The target is an enoyl-CoA hydratase from Mycobacteriaceae, possibly a single domain of it: MLACDLVVMGQQSALVEGFVHRGIVPDSGAVHLLTRIVGLRKATELLMLGQPVDAEECLRLGLVNRVVPADEVHQAADALAVQLAAGPSVMLALTKRLLAVSAESPRERGFEQEAWAAELNSRTADLHEGLQSFAERRSPRFRGR

The starting design was a 64-residue minibinder: HRRERVRRFRGEAAEAVRAALALEPLGPVVPALILIDDDGNVTLEVYVIDDDGDVTLRIYEFDN

The predicted pose of the binder on its target:
């Protein structure tokens, strides 16, 4: 769940970081990701106490992007996925890389990666389509290149 | 355009999936996860956990 980019959660769900209940040291980057999302003090609470966090609290903490009734989760997540899939895939991939860099690197290295990503994106047809479609007040047709 | 795959988990395999999701089954739990890969391709994963604790995972892969 933490390694995903967007999360939609059902109202009746609760999140439990079960590592402490099994006596397992968190792995798969859970400590880093959780701390980045909720801050050190809350991450300490979640990982060391292992208490359930209800859906509304998950939303408030930024652990999930949407909370909907359980029978609406698929539809809500599909709408987000469709929007992303229709988007400029090179720009989206570069942006995800920049988000990861900002979490792990000093500000100066982050700025360097932004310049590199902007240069790469400037070579895509999707950037030109995005700018042109905006100027023409029409929906863009992105091709992922 | 998307491709759908369905996976079903029972018994110990379902228990492993539920533990990996870090969710307590308080009824029909339906988390959905969205992933963007290094090429910007989108994957949607929809989990349904039934009253017996069995897990159905639907995976949708979106192509550009």
């Amino acid at each position: 769940m933490l390694a995903c980019d967007l999360v939609v959660m059902g109202q009746q769900s609760a999140l439990v970081e079960g590592f402490v209940h099994r006596g397992i040291v968190p792995d798969s980057g859970a400590v880093h990701l959780l701390t980045r999302i909720v801050g050190l003090r809350k991450a300490t609470e979640l990982l060391m106490l292992g208490q359930p966090v209800d859906a509304e609290e998950c939303l408030r903490l930024g652990l999930v992007n949407r909370v909907v009734p359980a029978d609406e989760v698929h539809q809500a997540a599909d709408a987000l996925a469709v929007q992303l899939a229709a988007g400029p895939s090179v720009m989206l991939a570069l942006t995800k890389r920049l988000l990861a860099v900002s979490a792990e690197s000093p500000r100066e290295r982050g700025f360097e990666q932004e310049a590199w990503a902007a240069e790469l994106n400037s070579r895509t047809a999707d950037l030109h389509e995005g700018l042109q479609s905006f100027a023409e007040r029409r929906s863009p047709r992105f091709r992922g290149r | 355009h998307r491709r759908e795959r369905v996976r079903r988990f029972r018994g110990e395999a379902a228990e492993a999936v539920r533990a990996a999701l870090a969710l307590e089954p308080l009824g029909p739990v339906v988390p959905a996860l969205i992933l963007i890969d290094d090429d910007g391709n989108v994957t949607l994963e929809v989990y349904v956990i039934d009253d017996d604790g069995d897990v159905t995972l639907r995976i949708y892969e979106f192509d550009n």

The site combined an exposed target strand around D5–V8, a loop at A14–V16, and a helix running through V73–A85. The binder's second strand paired with the target strand, its sheet lay against the helix, and its 22–26 loop followed the target loop. All structures and binding changes here were computed, and none was measured in the lab. Each round made substitutions in the incumbent, the best binder so far.

The first round tried V30D+L35N. V30 had packed against target V73, and L35 against target C4. In a word, predicted binding was worse, and by a wide margin. No reliable pose emerged. A charge in place of a hydrophobic contact may have been costly, but this round could not separate the substitutions.

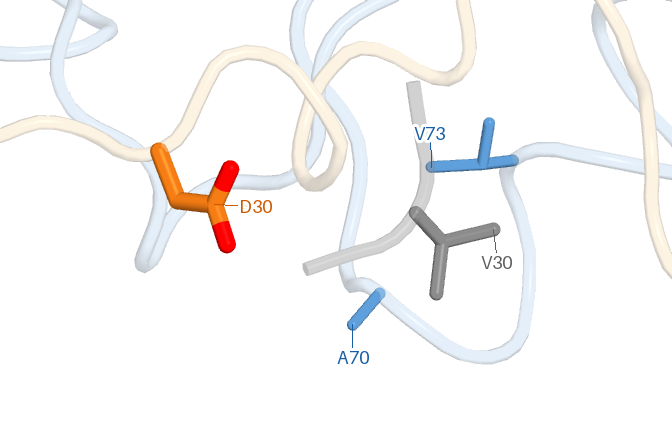
V30D near target A70 and V73, with the variant laid onto the earlier pose (old side chain gray, new orange, target residues blue). Throughout, dashed lines are the polar contacts of just the one model drawn; only those that persist from model to model count as bonds in the text.

Next came L26E+N64Y. L26 had rested on target A14, and N64 had hydrogen-bonded to target S89. The predicted interface was about as good as the incumbent's. E26 made no lasting contact, while Y64 lay against target A85 and A86, perhaps offsetting the losses.

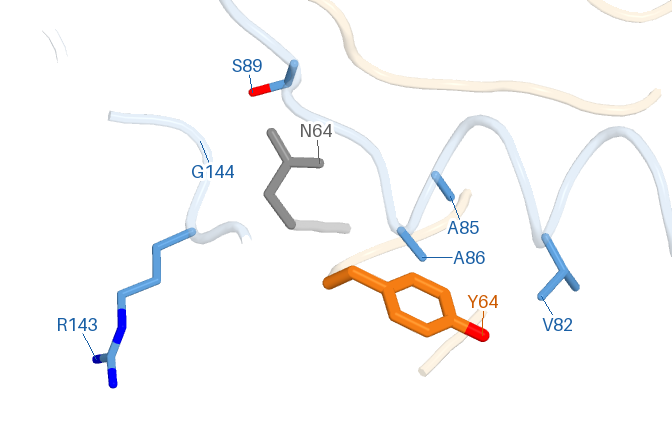
N64Y with target V82, A85, A86 and S89.

In L23G+E24Y, the old leucine had touched target L15, while E24 had packed on target V16 and shared a backbone hydrogen bond with target A14. This pair tended to worsen modelled binding. Neither new residue held a contact, and binder V30 left target V73, suggesting that the loop helped seat the neighboring strand.

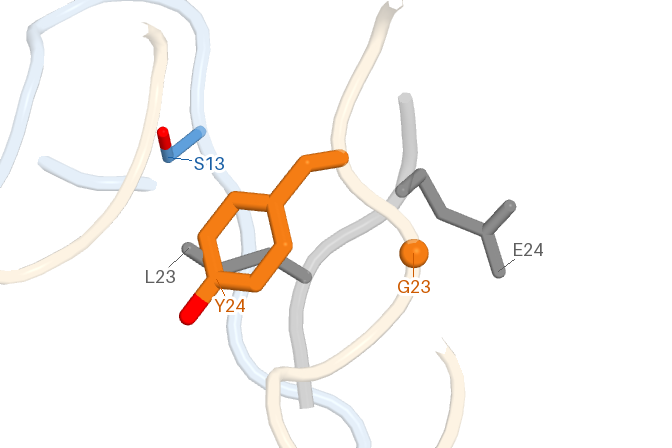
L23G+E24Y near target S13, with the old binder laid onto the new pose.

L33F+E45L changed a leucine lying on target M1, C4 and V7, and a glutamate with no stable target contact. Carrying both, the binder was expected to attach about as firmly as before. F33 kept the same partners, L45 stayed clear of the target, and binder N64 gained packing on target S89.

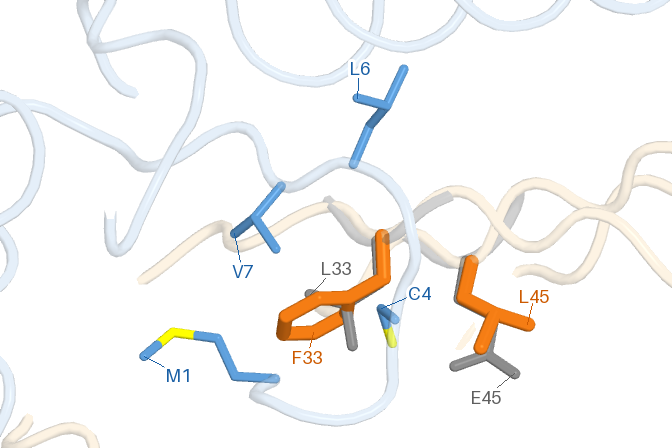
L33F+E45L with target M1, C4, L6 and V7.

A22G+L23Q altered the binder's loop, where A22 had a backbone hydrogen bond to target V16 and L23 touched target L15. Predicted binding held steady. G22 kept the bond, which needs no side chain. Q23 hydrogen-bonded to the backbone of target A14, possibly compensating for lost packing, including that of binder E24 on target V16.

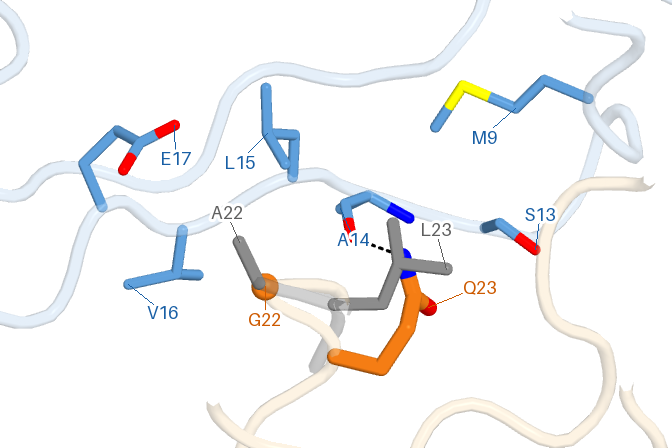
A22G+L23Q beside the target's S13–E17 loop.

E24K+V46A replaced the glutamate lying along target A14 and V16, and a valine resting on target H74. The prediction was a step back from the incumbent. K24 still touched V16 but lost the backbone bond to A14, and the smaller A46 scarcely reached H74. Either loss could have been responsible.

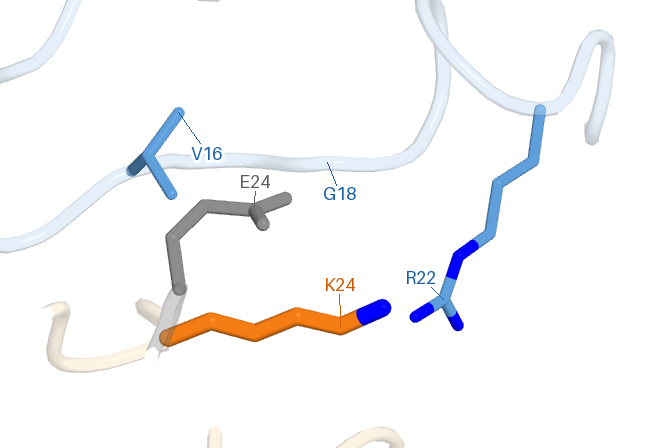
E24K with target V16, G18 and R22, the old binder laid onto the new pose.

A19R lengthened a residue in the binder's helix that had only grazed target R22. The computed effect was, in a word, neutral. R19 packed against R22, but the two positive charges came close, so repulsion may have cancelled the added contact.

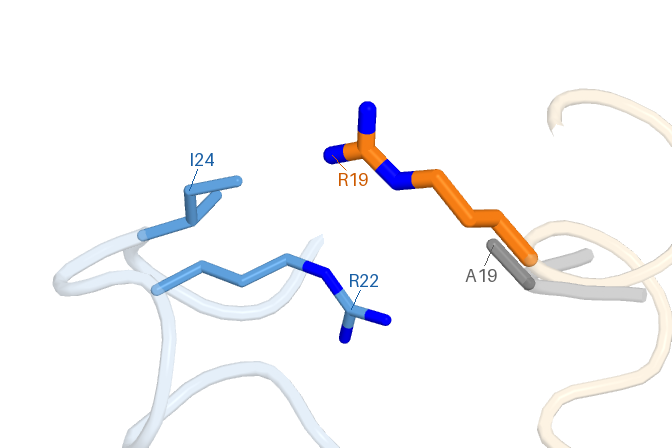
A19R with target R22 and I24.

I36F enlarged a residue that packed on target D5 and L84 and hydrogen-bonded through its backbone to target D5 and K96. The modelled interface was poorer than the incumbent's. The hydrogen bonds survived, but the ring lay against target S89, L92 and A93 instead. It was probably too bulky for the isoleucine's niche.

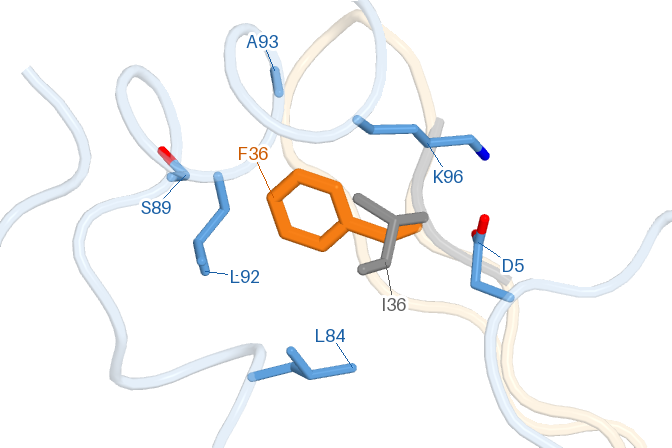
I36F with target D5, L84, S89, L92, A93 and K96.

L35N was then tried alone, at the leucine touching target C4. It tended to leave predicted binding unchanged, and N35 still packed on C4. That tolerance pointed to V30D as the likely cause of the first round's large drop.

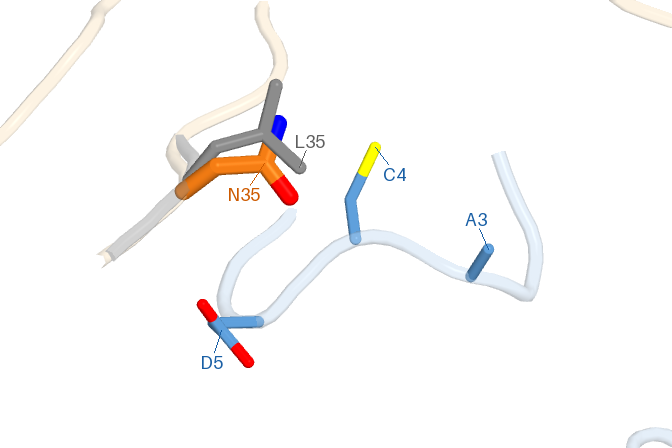
L35N with target A3, C4 and D5.

L33F also had its own round, replacing the leucine on target M1, C4 and V7. The binder was expected to hold just as firmly. The ring kept those contacts, so this patch seemed to accept either hydrophobic shape. Binder L26 also gained a backbone hydrogen bond to target Q12.

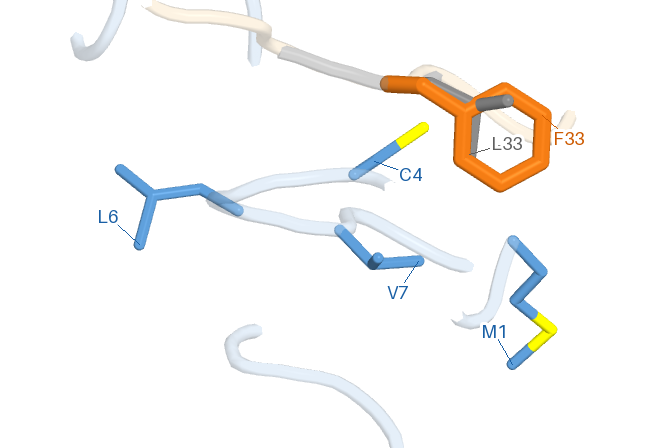
L33F with target M1, C4, L6 and V7.

L35R+F62Y changed the leucine beside target C4 and a phenylalanine lying on target A81, V82 and A85. Computed binding stayed level. Y62 kept that packing and added a hydrogen bond to target D78, while R35 only brushed target D5 and K96, and binder I34 lost target A81. Gains and losses may have balanced.

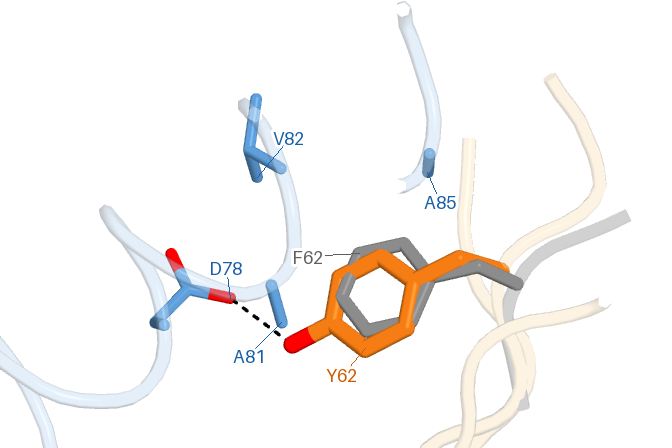
F62Y with target D78, A81, V82 and A85.

A19R+P31L involved two residues with little contact: A19 near target R22, and P31 near target V8 and V73. The prediction was an improvement, and this variant became the incumbent. R19 again met R22, L31 packed on target M1 and M9, and binder V30 gained a backbone hydrogen bond to target G10. Since A19R alone had been neutral, P31L was the likelier contributor. Proline suits strands poorly, so leucine may have extended the pairing while adding hydrophobic contact.

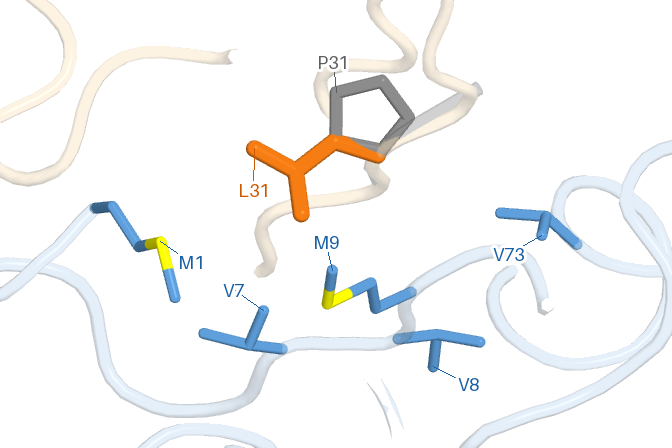
P31L with target M1, V7, V8, M9 and V73.

L35N+D51E followed. In the new incumbent, L35 only skimmed target A3, C4, D5 and K96, and D51 had no regular target contact. In a word, predicted binding was better, and both substitutions were kept. N35 hydrogen-bonded to K96, while E51 remained uninvolved. An amide plausibly suited this partly polar spot, though L35N had been neutral in the starting design and D51E was never tested alone.

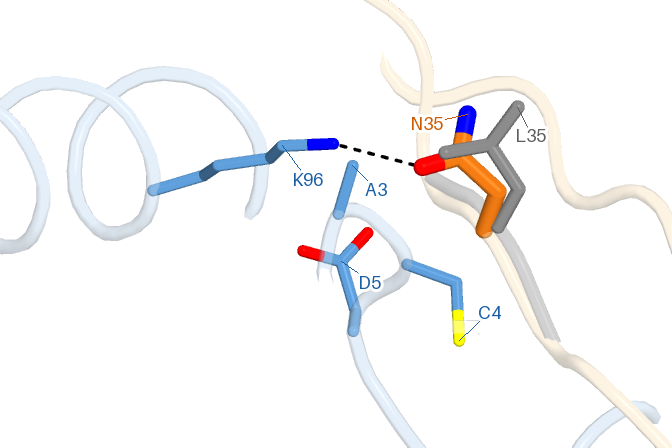
L35N with target A3, C4, D5 and K96.

L23F+I34T changed two well-packed residues. L23 now sat among target M1, L2, L15, V16, E17 and L63. I34 paired its backbone with target D5 and L6 and packed on target L6, A77, L80 and A81. The predicted interface was far poorer than the incumbent's. F23 lost V16 and L63, while T34 kept the pairing and added a hydrogen bond to L6's backbone but lost its hydrophobic packing. Binder A22, V30 and F62 also shed contacts. Threonine was probably too small and polar here, although the ring at 23 may have contributed.

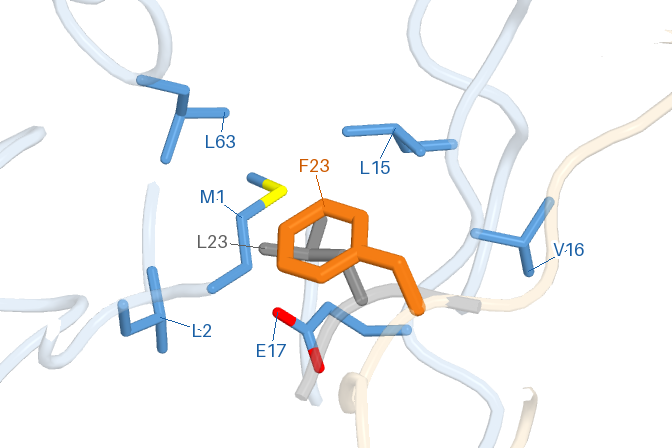
L23F with target M1, L2, L15, V16, E17 and L63.

A22G removed a methyl group that by now rested on target L2. This tended to improve modelled binding, and the variant became the incumbent. G22 made only faint contact with target M1 and E17, which did not explain the gain. Glycine's flexibility may have let the loop settle, though no benefit had appeared earlier alongside L23Q.

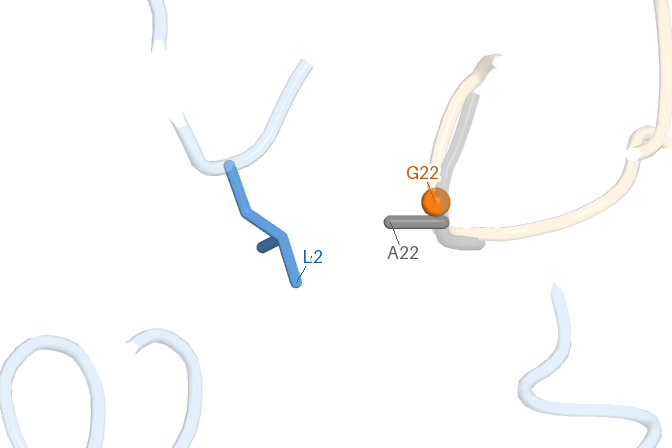
A22G with target L2.

Y60D removed a tyrosine that both packed on and hydrogen-bonded to target H74. The binder was expected to attach about as firmly, so Y60 stayed. D60 sat near the like charge of target D78, but binder R58 came to rest on H74, perhaps making up for the ring.

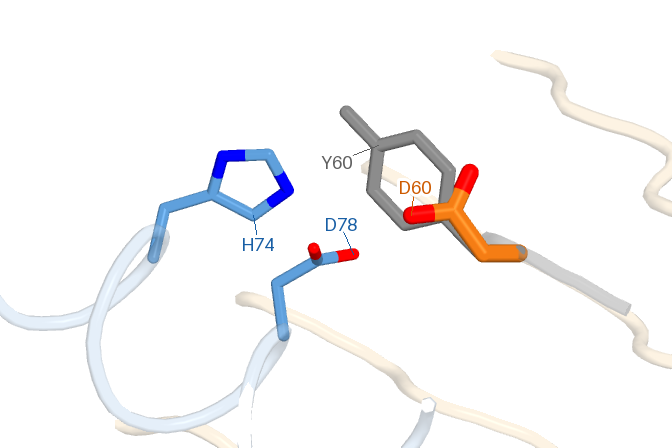
Y60D with target H74 and D78.

D37L replaced an aspartate just within reach of target A93. Predicted binding was essentially unchanged, and D37 stayed. L37 was equally peripheral. Binder I34 lost target A81, and N35 traded its bond to target K96 for packing on target C4, suggesting that this bond was dispensable.

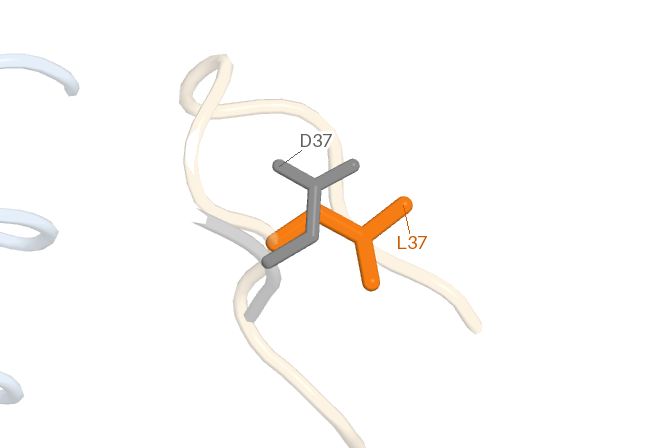
D37L, with no target residue close enough to be drawn.

The best design, predicted to bind far better than the start and with a confidently modelled interface, carried A19R+A22G+P31L+L35N+D51E: HRRERVRRFRGEAAEAVRRALGLEPLGPVVLALINIDDDGNVTLEVYVIDEDGDVTLRIYEFDN

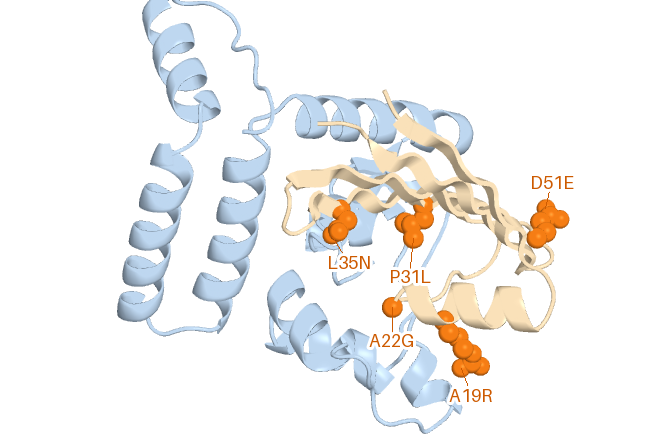
The final complex, with the target pale blue, the binder pale orange, and side chains that differ from the start as orange spheres.

For this target, the predictions favor a binder strand spanning positions 30–36, paired with the target's D5–G10 edge and dressed with hydrophobic side chains. That means valine at 30 against target A70 and V73, leucine at 31 on target M9, leucine or phenylalanine at 33, and isoleucine at 34 and 36 against the helix. Binder V42, L44, V46 and F62 cover more of that helix, with R2 forming a salt bridge to target D78. In the binder's loop, the favored arrangement is glycine at 22, leucine at 23 among the target's hydrophobic residues, and glutamate at 24, which finally paired with target V16's backbone and formed a salt bridge to target R22.

Binder positions 35, 37 and 60 appear more forgiving. The predictions argue against an aromatic ring at 36 and, less directly, a charge at 30. Replacing E24, shrinking V46, putting threonine at 34, and putting glycine or phenylalanine at 23 also call for caution, though each was tested only with another substitution.